Nanobody variants against a DUF2605 domain-containing protein from Cyanobacteriota

Target sequence: MPPDHPDNEADTQATLLAQVLSPLLDDFQYWFQRSLTLLEAGPLQGTSAEDQAKLLTRVQQAMAETQTAASLLAVTDGQVGVDPAQVMHWHALVAECWVVARRHRSLSS

Starting nanobody: DVQLVESGGGLVQAGGSLRLSCAASGFTISDYYMYWGRQAPGKGREWVSGISPMGKNPAYASSVKGRFTISRDNAKNTLYLQMNNLKPEDTALYYCARLTFDSSYNKLLLYWGQGTQVTVSS

Folding the sequences together gives this model.
Amino acid sequence: MPPDHPDNEADTQATLLAQVLSPLLDDFQYWFQRSLTLLEAGPLQGTSAEDQAKLLTRVQQAMAETQTAASLLAVTDGQVGVDPAQVMHWHALVAECWVVARRHRSLSS
Amino acid sequence: DVQLVESGGGLVQAGGSLRLSCAASGFTISDYYMYWGRQAPGKGREWVSGISPMGKNPAYASSVKGRFTISRDNAKNTLYLQMNNLKPEDTALYYCARLTFDSSYNKLLLYWGQGTQVTVSS
Repeated sequence: MPPDHPDNEADTQATLLAQVLSPLLDDFQYWFQRSLTLLEAGPLQGTSAEDQAKLLTRVQQAMAETQTAASLLAVTDGQVGVDPAQVMHWHALVAECWVVARRHRSLSS
Repeated sequence: DVQLVESGGGLVQAGGSLRLSCAASGFTISDYYMYWGRQAPGKGREWVSGISPMGKNPAYASSVKGRFTISRDNAKNTLYLQMNNLKPEDTALYYCARLTFDSSYNKLLLYWGQGTQVTVSS
């Protein structure tokens, strides 16, 4: 076995990922806030009232989750991480919101 | 297969400017959160800048904010870092990275390129 390396790849990757968590969470909050603004402004073209209400609830929950994660990251100086599965869930929700927003814009012209 | 190839590094005097490029292949750059990082001699790698999918909400480390600008050209599948007012402290090997979910490790990972050297003389 080679000698101890002060800078092993696993520790380096975790440290760098922690540094990127704050801008990642800011990105989610930015897109969720834009989505909330759209979903609360009135009925969307191309999305049923039921589906719009369900999406609104899901985005409200995700906004609260990302705000909590960002607060914990800040108060612990990056010691608290974020579950990778949760990140993938938020990413998928942002993509869904983009689809809904695009559909609304195309039908509202 | 995924590749990230950095270029545009070199020797520059303090106060000067460089633009780094990261040519991506094997994936569409606009679908991913993309980053620049750097590693100074004898130090660990540090995050420099990131840009979100679809090109909105760029972010910067405090040490480079106001001097560096991240951007991308989707037609060329290329990420850029414009570096202005360079300082000797900016001397480092600069890497671009893609954030990915690695199901083999059940982790979020940063996939890095090989790096391009930037040397800022006083």

All structures and binding outcomes here are computed predictions, untested by experiment.

1. What does N57->K, in the nanobody's CDR2 (numbered sequentially), do to binding? It is predicted to impair binding, so the starting design remains the parent, the best design so far. N57 only grazes target D26, D27 and Y30. A positive charge near aspartates looks reasonable, but the lysine variant cannot be placed reliably on the target, so contacts cannot explain the loss.

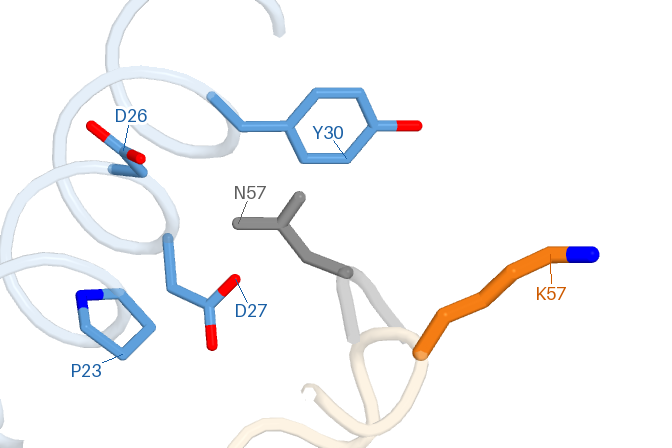
N57->K, with the old side chain in gray, the new one in orange and target P23, D26, D27 and Y30 in blue. The close-ups each come from a single predicted structure, whose polar contacts are dashed; the description keeps to bonds found in a majority of the models.

2. How does F101->V in CDR3 fare? It underperforms in silico, and F101 stays. The phenylalanine rests against target P84 and M88, while the valine variant has no dependable bound model. A short, branched side chain probably cannot cover this nonpolar patch as the ring does.

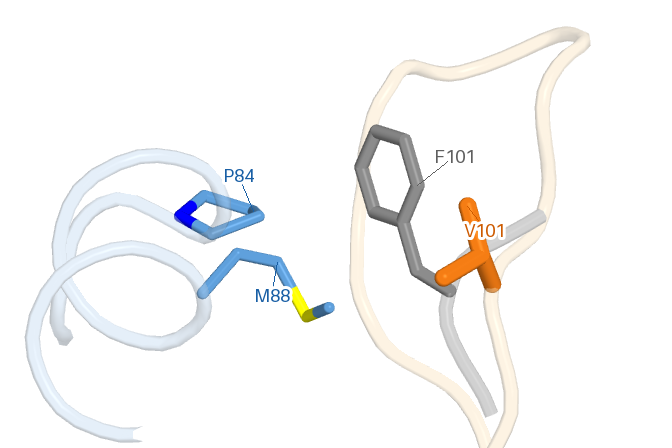
F101->V, with the variant laid onto the parent's pose beside target P84 and M88.

3. What follows from M54->F in CDR2? This replacement is predicted to improve binding greatly, and the variant becomes the parent. Methionine lies against target W98, whereas phenylalanine meets W31, H91, V94 and A95. A broad, rigid ring seems to suit this largely aromatic and aliphatic surface better than a flexible chain.

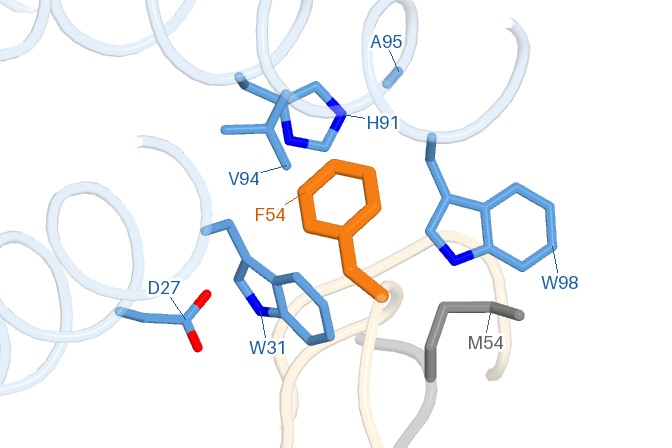
M54->F among target D27, W31, H91, V94, A95 and W98.

4. What happens when Y33->F removes a hydroxyl from CDR1? The variant underperforms in silico and is set aside. Y33 touches target L24 and hydrogen-bonds to D27. Phenylalanine keeps L24 and reaches F28 and H91, but cannot make the hydrogen bond, and the added packing apparently does not compensate.

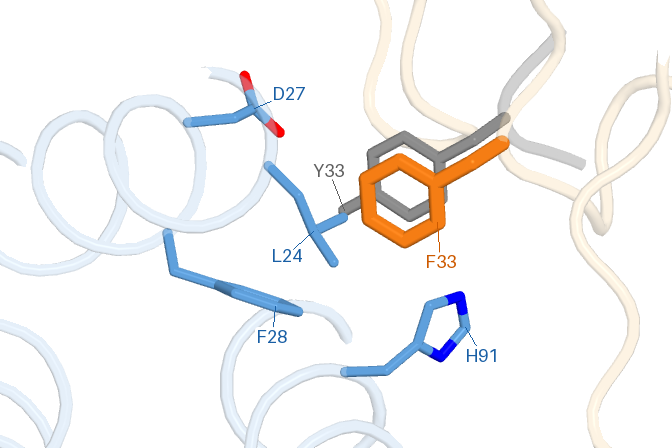
Y33->F beside target L24, D27, F28 and H91.

5. How do L109->T and Y111->S, made together in CDR3, compare with the parent? The pair outperforms it in silico, and both are carried forward. L109 only brushes target Q13, and T109 has no lasting target contact. Neither tyrosine nor serine at 111 has one either. The contacts do not explain the gain, and this variant cannot assign it to either replacement.

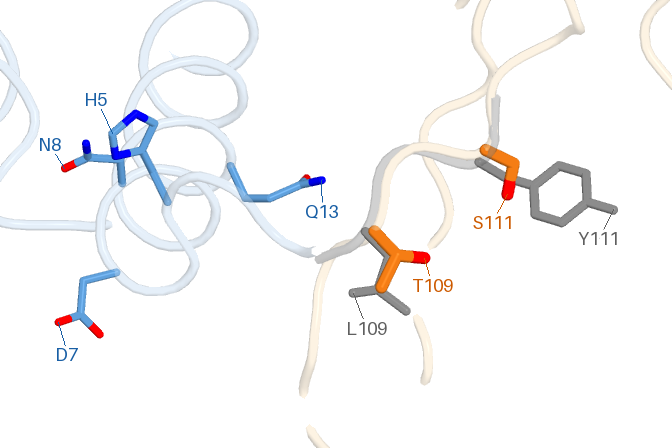
L109->T and Y111->S, with target H5, D7, N8 and Q13.

6. What is the effect of N57->R in CDR2? It is predicted to improve binding and joins the parent. Asparagine lies against target Y30. Arginine keeps that contact, adds W31 and forms a salt bridge with D27, while binder Y33 gains packing against target F28 and H91. Since lysine failed here, albeit in an earlier parent, charge alone is an unlikely explanation. Arginine's flat guanidinium group may suit a site where acids sit beside aromatic rings.

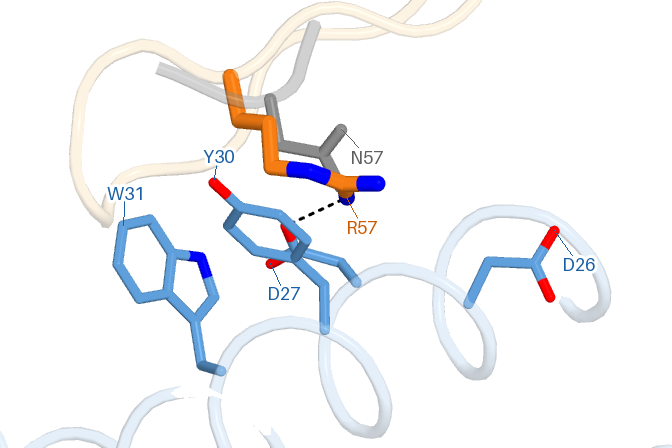
N57->R beside target D26, D27, Y30 and W31.

7. How does the design respond to F101->K in CDR3? It underperforms in silico, so the parent is unchanged. The ring covers target P84, A85 and M88, of which lysine retains only P84. Binder Y33 also loses its contacts with target D27 and H91, including the hydrogen bond, although binder A59 picks up target P23. Together with the valine result, this suggests that the patch needs a large nonpolar side chain.

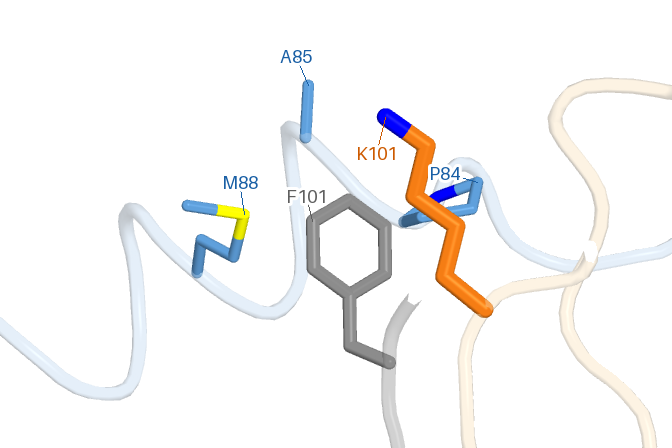
F101->K next to target P84, A85 and M88.

8. What comes of Y33->A in CDR1? It is predicted to impair binding severely and is dropped. Tyrosine sits against target L24, D27, F28 and H91 and hydrogen-bonds to D27, whereas alanine scarcely reaches L24. Elsewhere, binder R57, F101 and N106 lose contact with target W31, A85 and D83, respectively. New contacts from binder Y35, S52 and A59 apparently cannot make up for these losses.

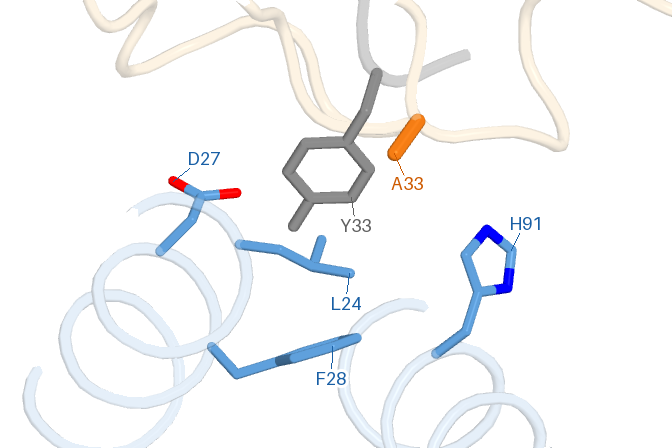
Y33->A with target L24, D27, F28 and H91.

9. What does T109->L, a return to the starting CDR3 residue, do? It outperforms the parent in silico and is kept. Threonine grazes target Q13 and leucine makes no persistent target contact, so the cause may be indirect, perhaps the shape of the loop. The result hints that Y111->S supplied the gain in variant 5, though that replacement is never tested alone.

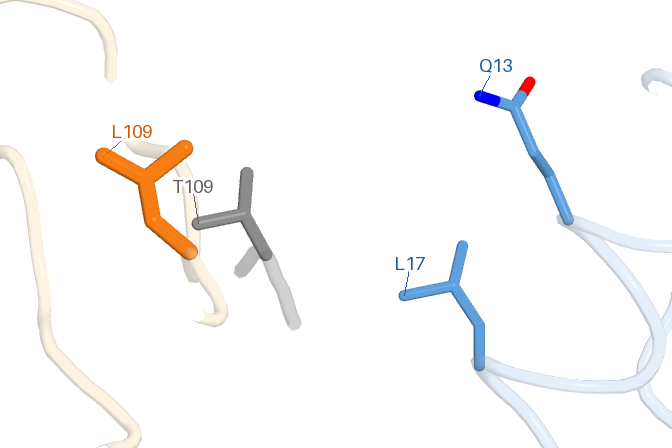
T109->L near target Q13 and L17.

10. What happens when F54->Y adds a hydroxyl in CDR2? The variant underperforms by a wide margin in silico, and F54 stays. Both rings contact target W31, H91, V94, A95 and W98. Tyrosine adds hydrogen bonds to the side chain and backbone of H91, but the bond from its own backbone to W31 disappears, and binder Y33 loses target H91. Fitting a hydroxyl into this mostly nonpolar site may cost more than the new bonds return.

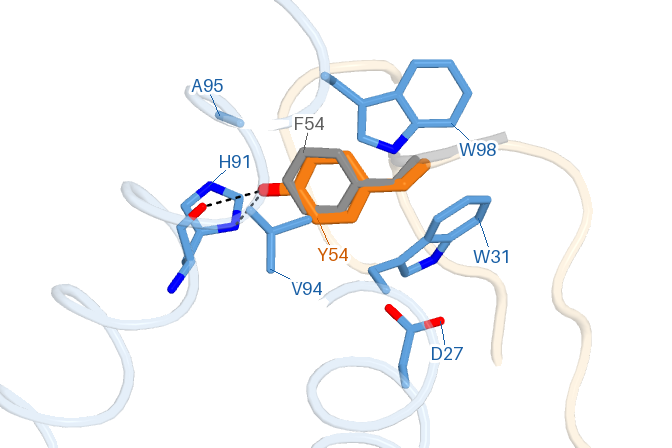
F54->Y among target D27, W31, H91, V94, A95 and W98.

11. How does K56->G in CDR2 fare? It is predicted to improve binding, and this variant becomes the parent. Neither residue holds a steady contact with the target, so the interface offers no direct explanation. Glycine allows backbone angles that other residues disfavor, which might ease the turn between binder F54 and R57.

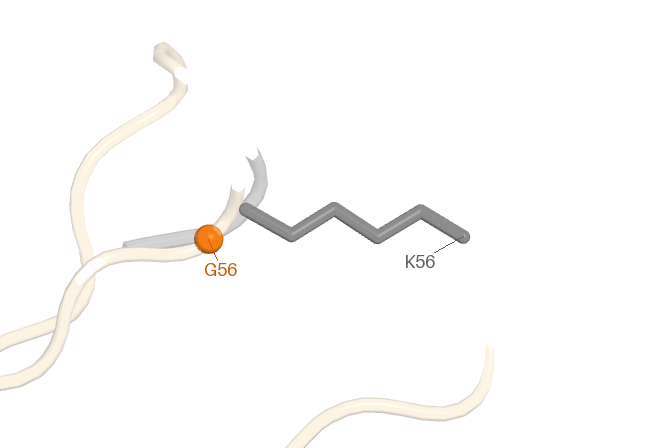
K56->G, with no target residue close enough to be drawn.

12. What is the effect of Y105->A in CDR3? The variant performs about the same in silico, and the parent keeps Y105. Neither tyrosine nor alanine engages the target consistently, which probably explains why losing so large a ring matters little.

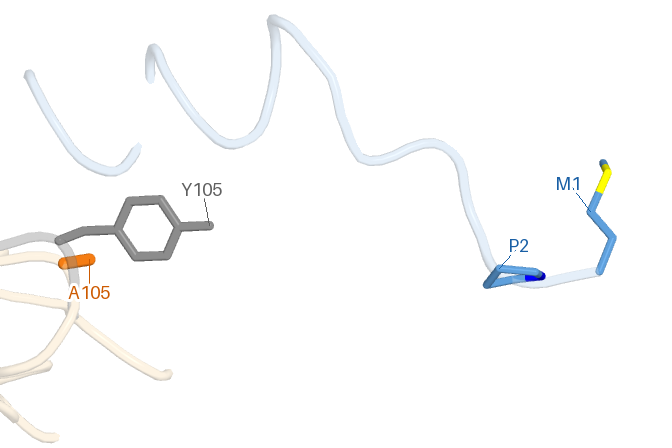
Y105->A with target M1 and P2.

13. What follows from Y35->R in CDR1? It is predicted to impair binding sharply and is not kept. Y35 rests on target V20, while the arginine variant yields no trustworthy bound arrangement. Burying a charge against a nonpolar part of the helix is a plausible cause, but there are no reliable new contacts to check this against.

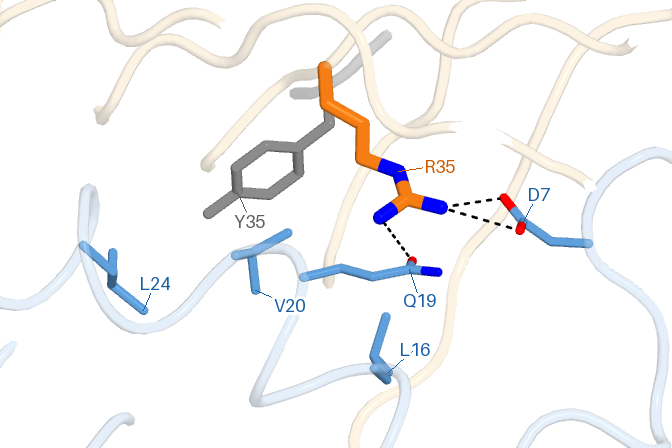
Y35->R with target D7, L16, Q19, V20 and L24.

14. How does R57->T in CDR2 compare with the parent? It underperforms in silico, so R57 remains. In this parent, arginine forms salt bridges with target D26 and D27 and leans on Y30. Threonine maintains none of these contacts, presumably because it lacks both the reach and the charged, planar tip.

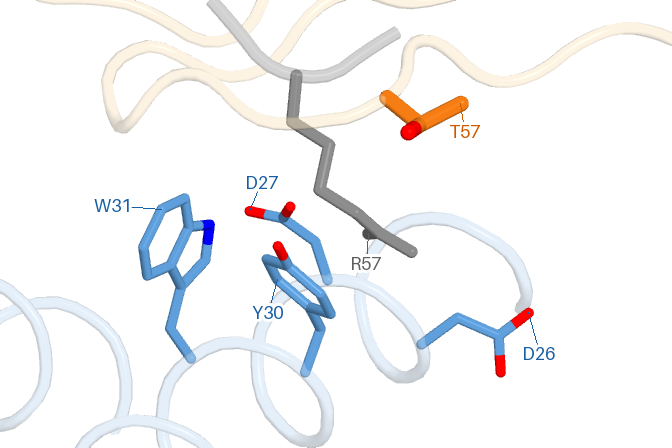
R57->T beside target D26, D27, Y30 and W31.

15. What does Y33->F do in the current parent? It is predicted to impair binding greatly, and tyrosine is retained. Phenylalanine still lies against target L24, D27 and F28, but loses the hydrogen bond to D27 and the contact with H91. Binder F54 also parts from target W31, while the backbone of binder D31 gains a hydrogen bond to target H91. The loss shared with variant 4 is the bond to D27, which points to the hydroxyl as important.

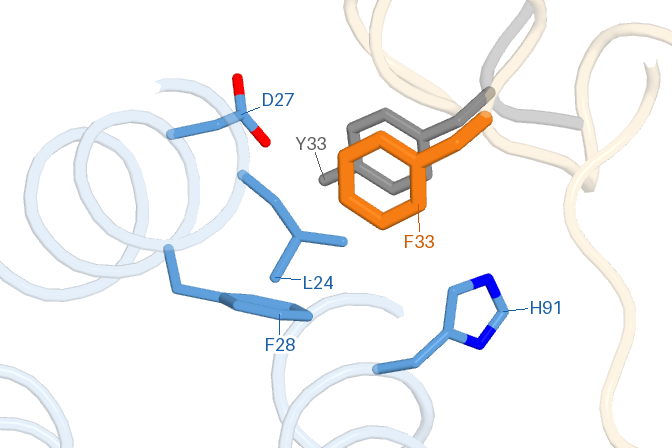
Y33->F in the current parent, with target L24, D27, F28 and H91.

16. How does the design respond to F54->L in CDR2? It underperforms heavily in silico, and the parent stands. Phenylalanine spans target W31, H91, V94, A95 and W98, while leucine reaches only A95. Binder R57 gains packing against target D27 as binder Y33 loses it. With methionine and tyrosine also ranking far below phenylalanine, the site appears to favor a side chain that is both aromatic and nonpolar.

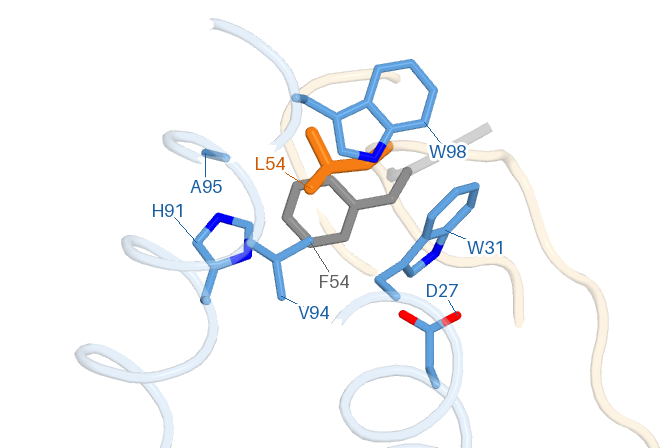
F54->L among target D27, W31, H91, V94, A95 and W98.

17. What comes of Y105->H in CDR3? Predicted binding is essentially unchanged, and the replacement is not adopted. Histidine offers a smaller, more polar ring, but like tyrosine it finds no stable partner on the target.

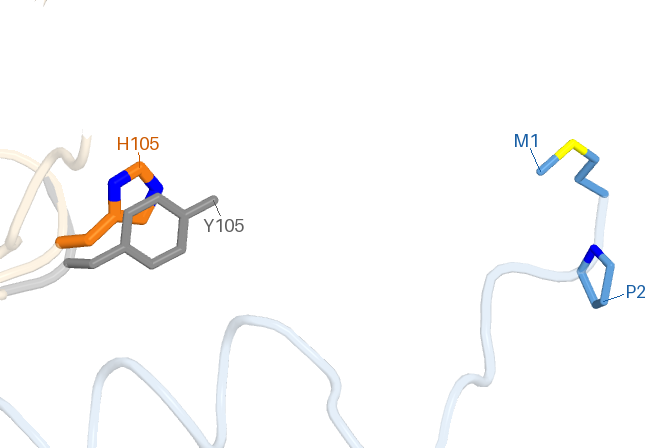
Y105->H with target M1 and P2.

18. How does Y105->S in CDR3 fare? It roughly matches the parent in silico, so Y105 stays. Neither serine nor tyrosine has a lasting target contact. Alongside alanine and histidine, this suggests that the side chain here contributes little to the modelled interface.

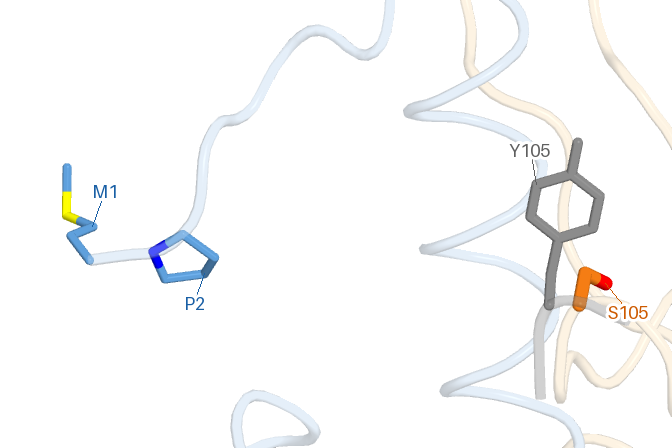
Y105->S with target M1 and P2.

The best design overall is variant 11, which carries M54->F, K56->G, N57->R and Y111->S. It far outperforms the starting nanobody in silico, and its interface is predicted with confidence.

Its sequence: DVQLVESGGGLVQAGGSLRLSCAASGFTISDYYMYWGRQAPGKGREWVSGISPFGGRPAYASSVKGRFTISRDNAKNTLYLQMNNLKPEDTALYYCARLTFDSSYNKLLLSWGQGTQVTVSS

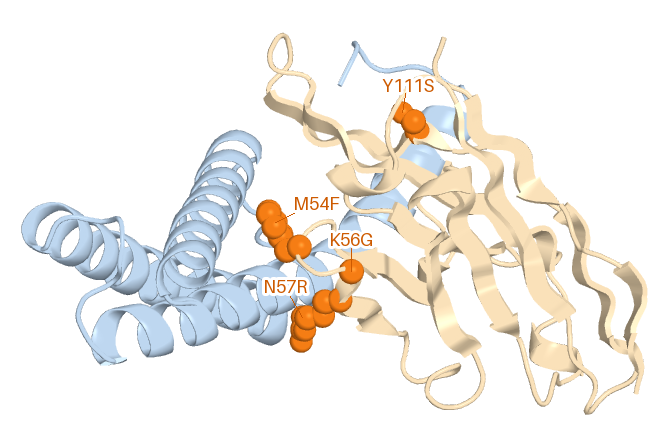
The whole final complex, with the target in pale blue, the binder in pale orange and the side chains that differ from the start as orange spheres.

On this mostly helical target surface, the predictions favor aromatic packing supported by polar contacts to target D26 and D27. Binder position 54 does best with phenylalanine, against target W31, H91, V94, A95 and W98. Position 33 favors tyrosine, with its ring on target L24 and F28 and a hydrogen bond to D27. Position 57 favors arginine, which pairs with target D26 and D27 while lying against Y30. Binder Y35 covers target V20, and binder F101 covers target P84, A85 and M88, and both rank above the nonaromatic alternatives tried.

The modelled interface also includes binder R45, W47, S52, L99, N106, L108 and L110, whose preferences are untested. Away from steady contact, the predictions favor G56, L109 and, less certainly, S111, while position 105 tolerates every replacement tried. They argue against removing the hydroxyl or ring at 33, adding a hydroxyl or giving up the ring at 54, placing arginine at 35 or either lysine or valine at 101, and treating lysine or a short polar residue as a substitute for arginine at 57.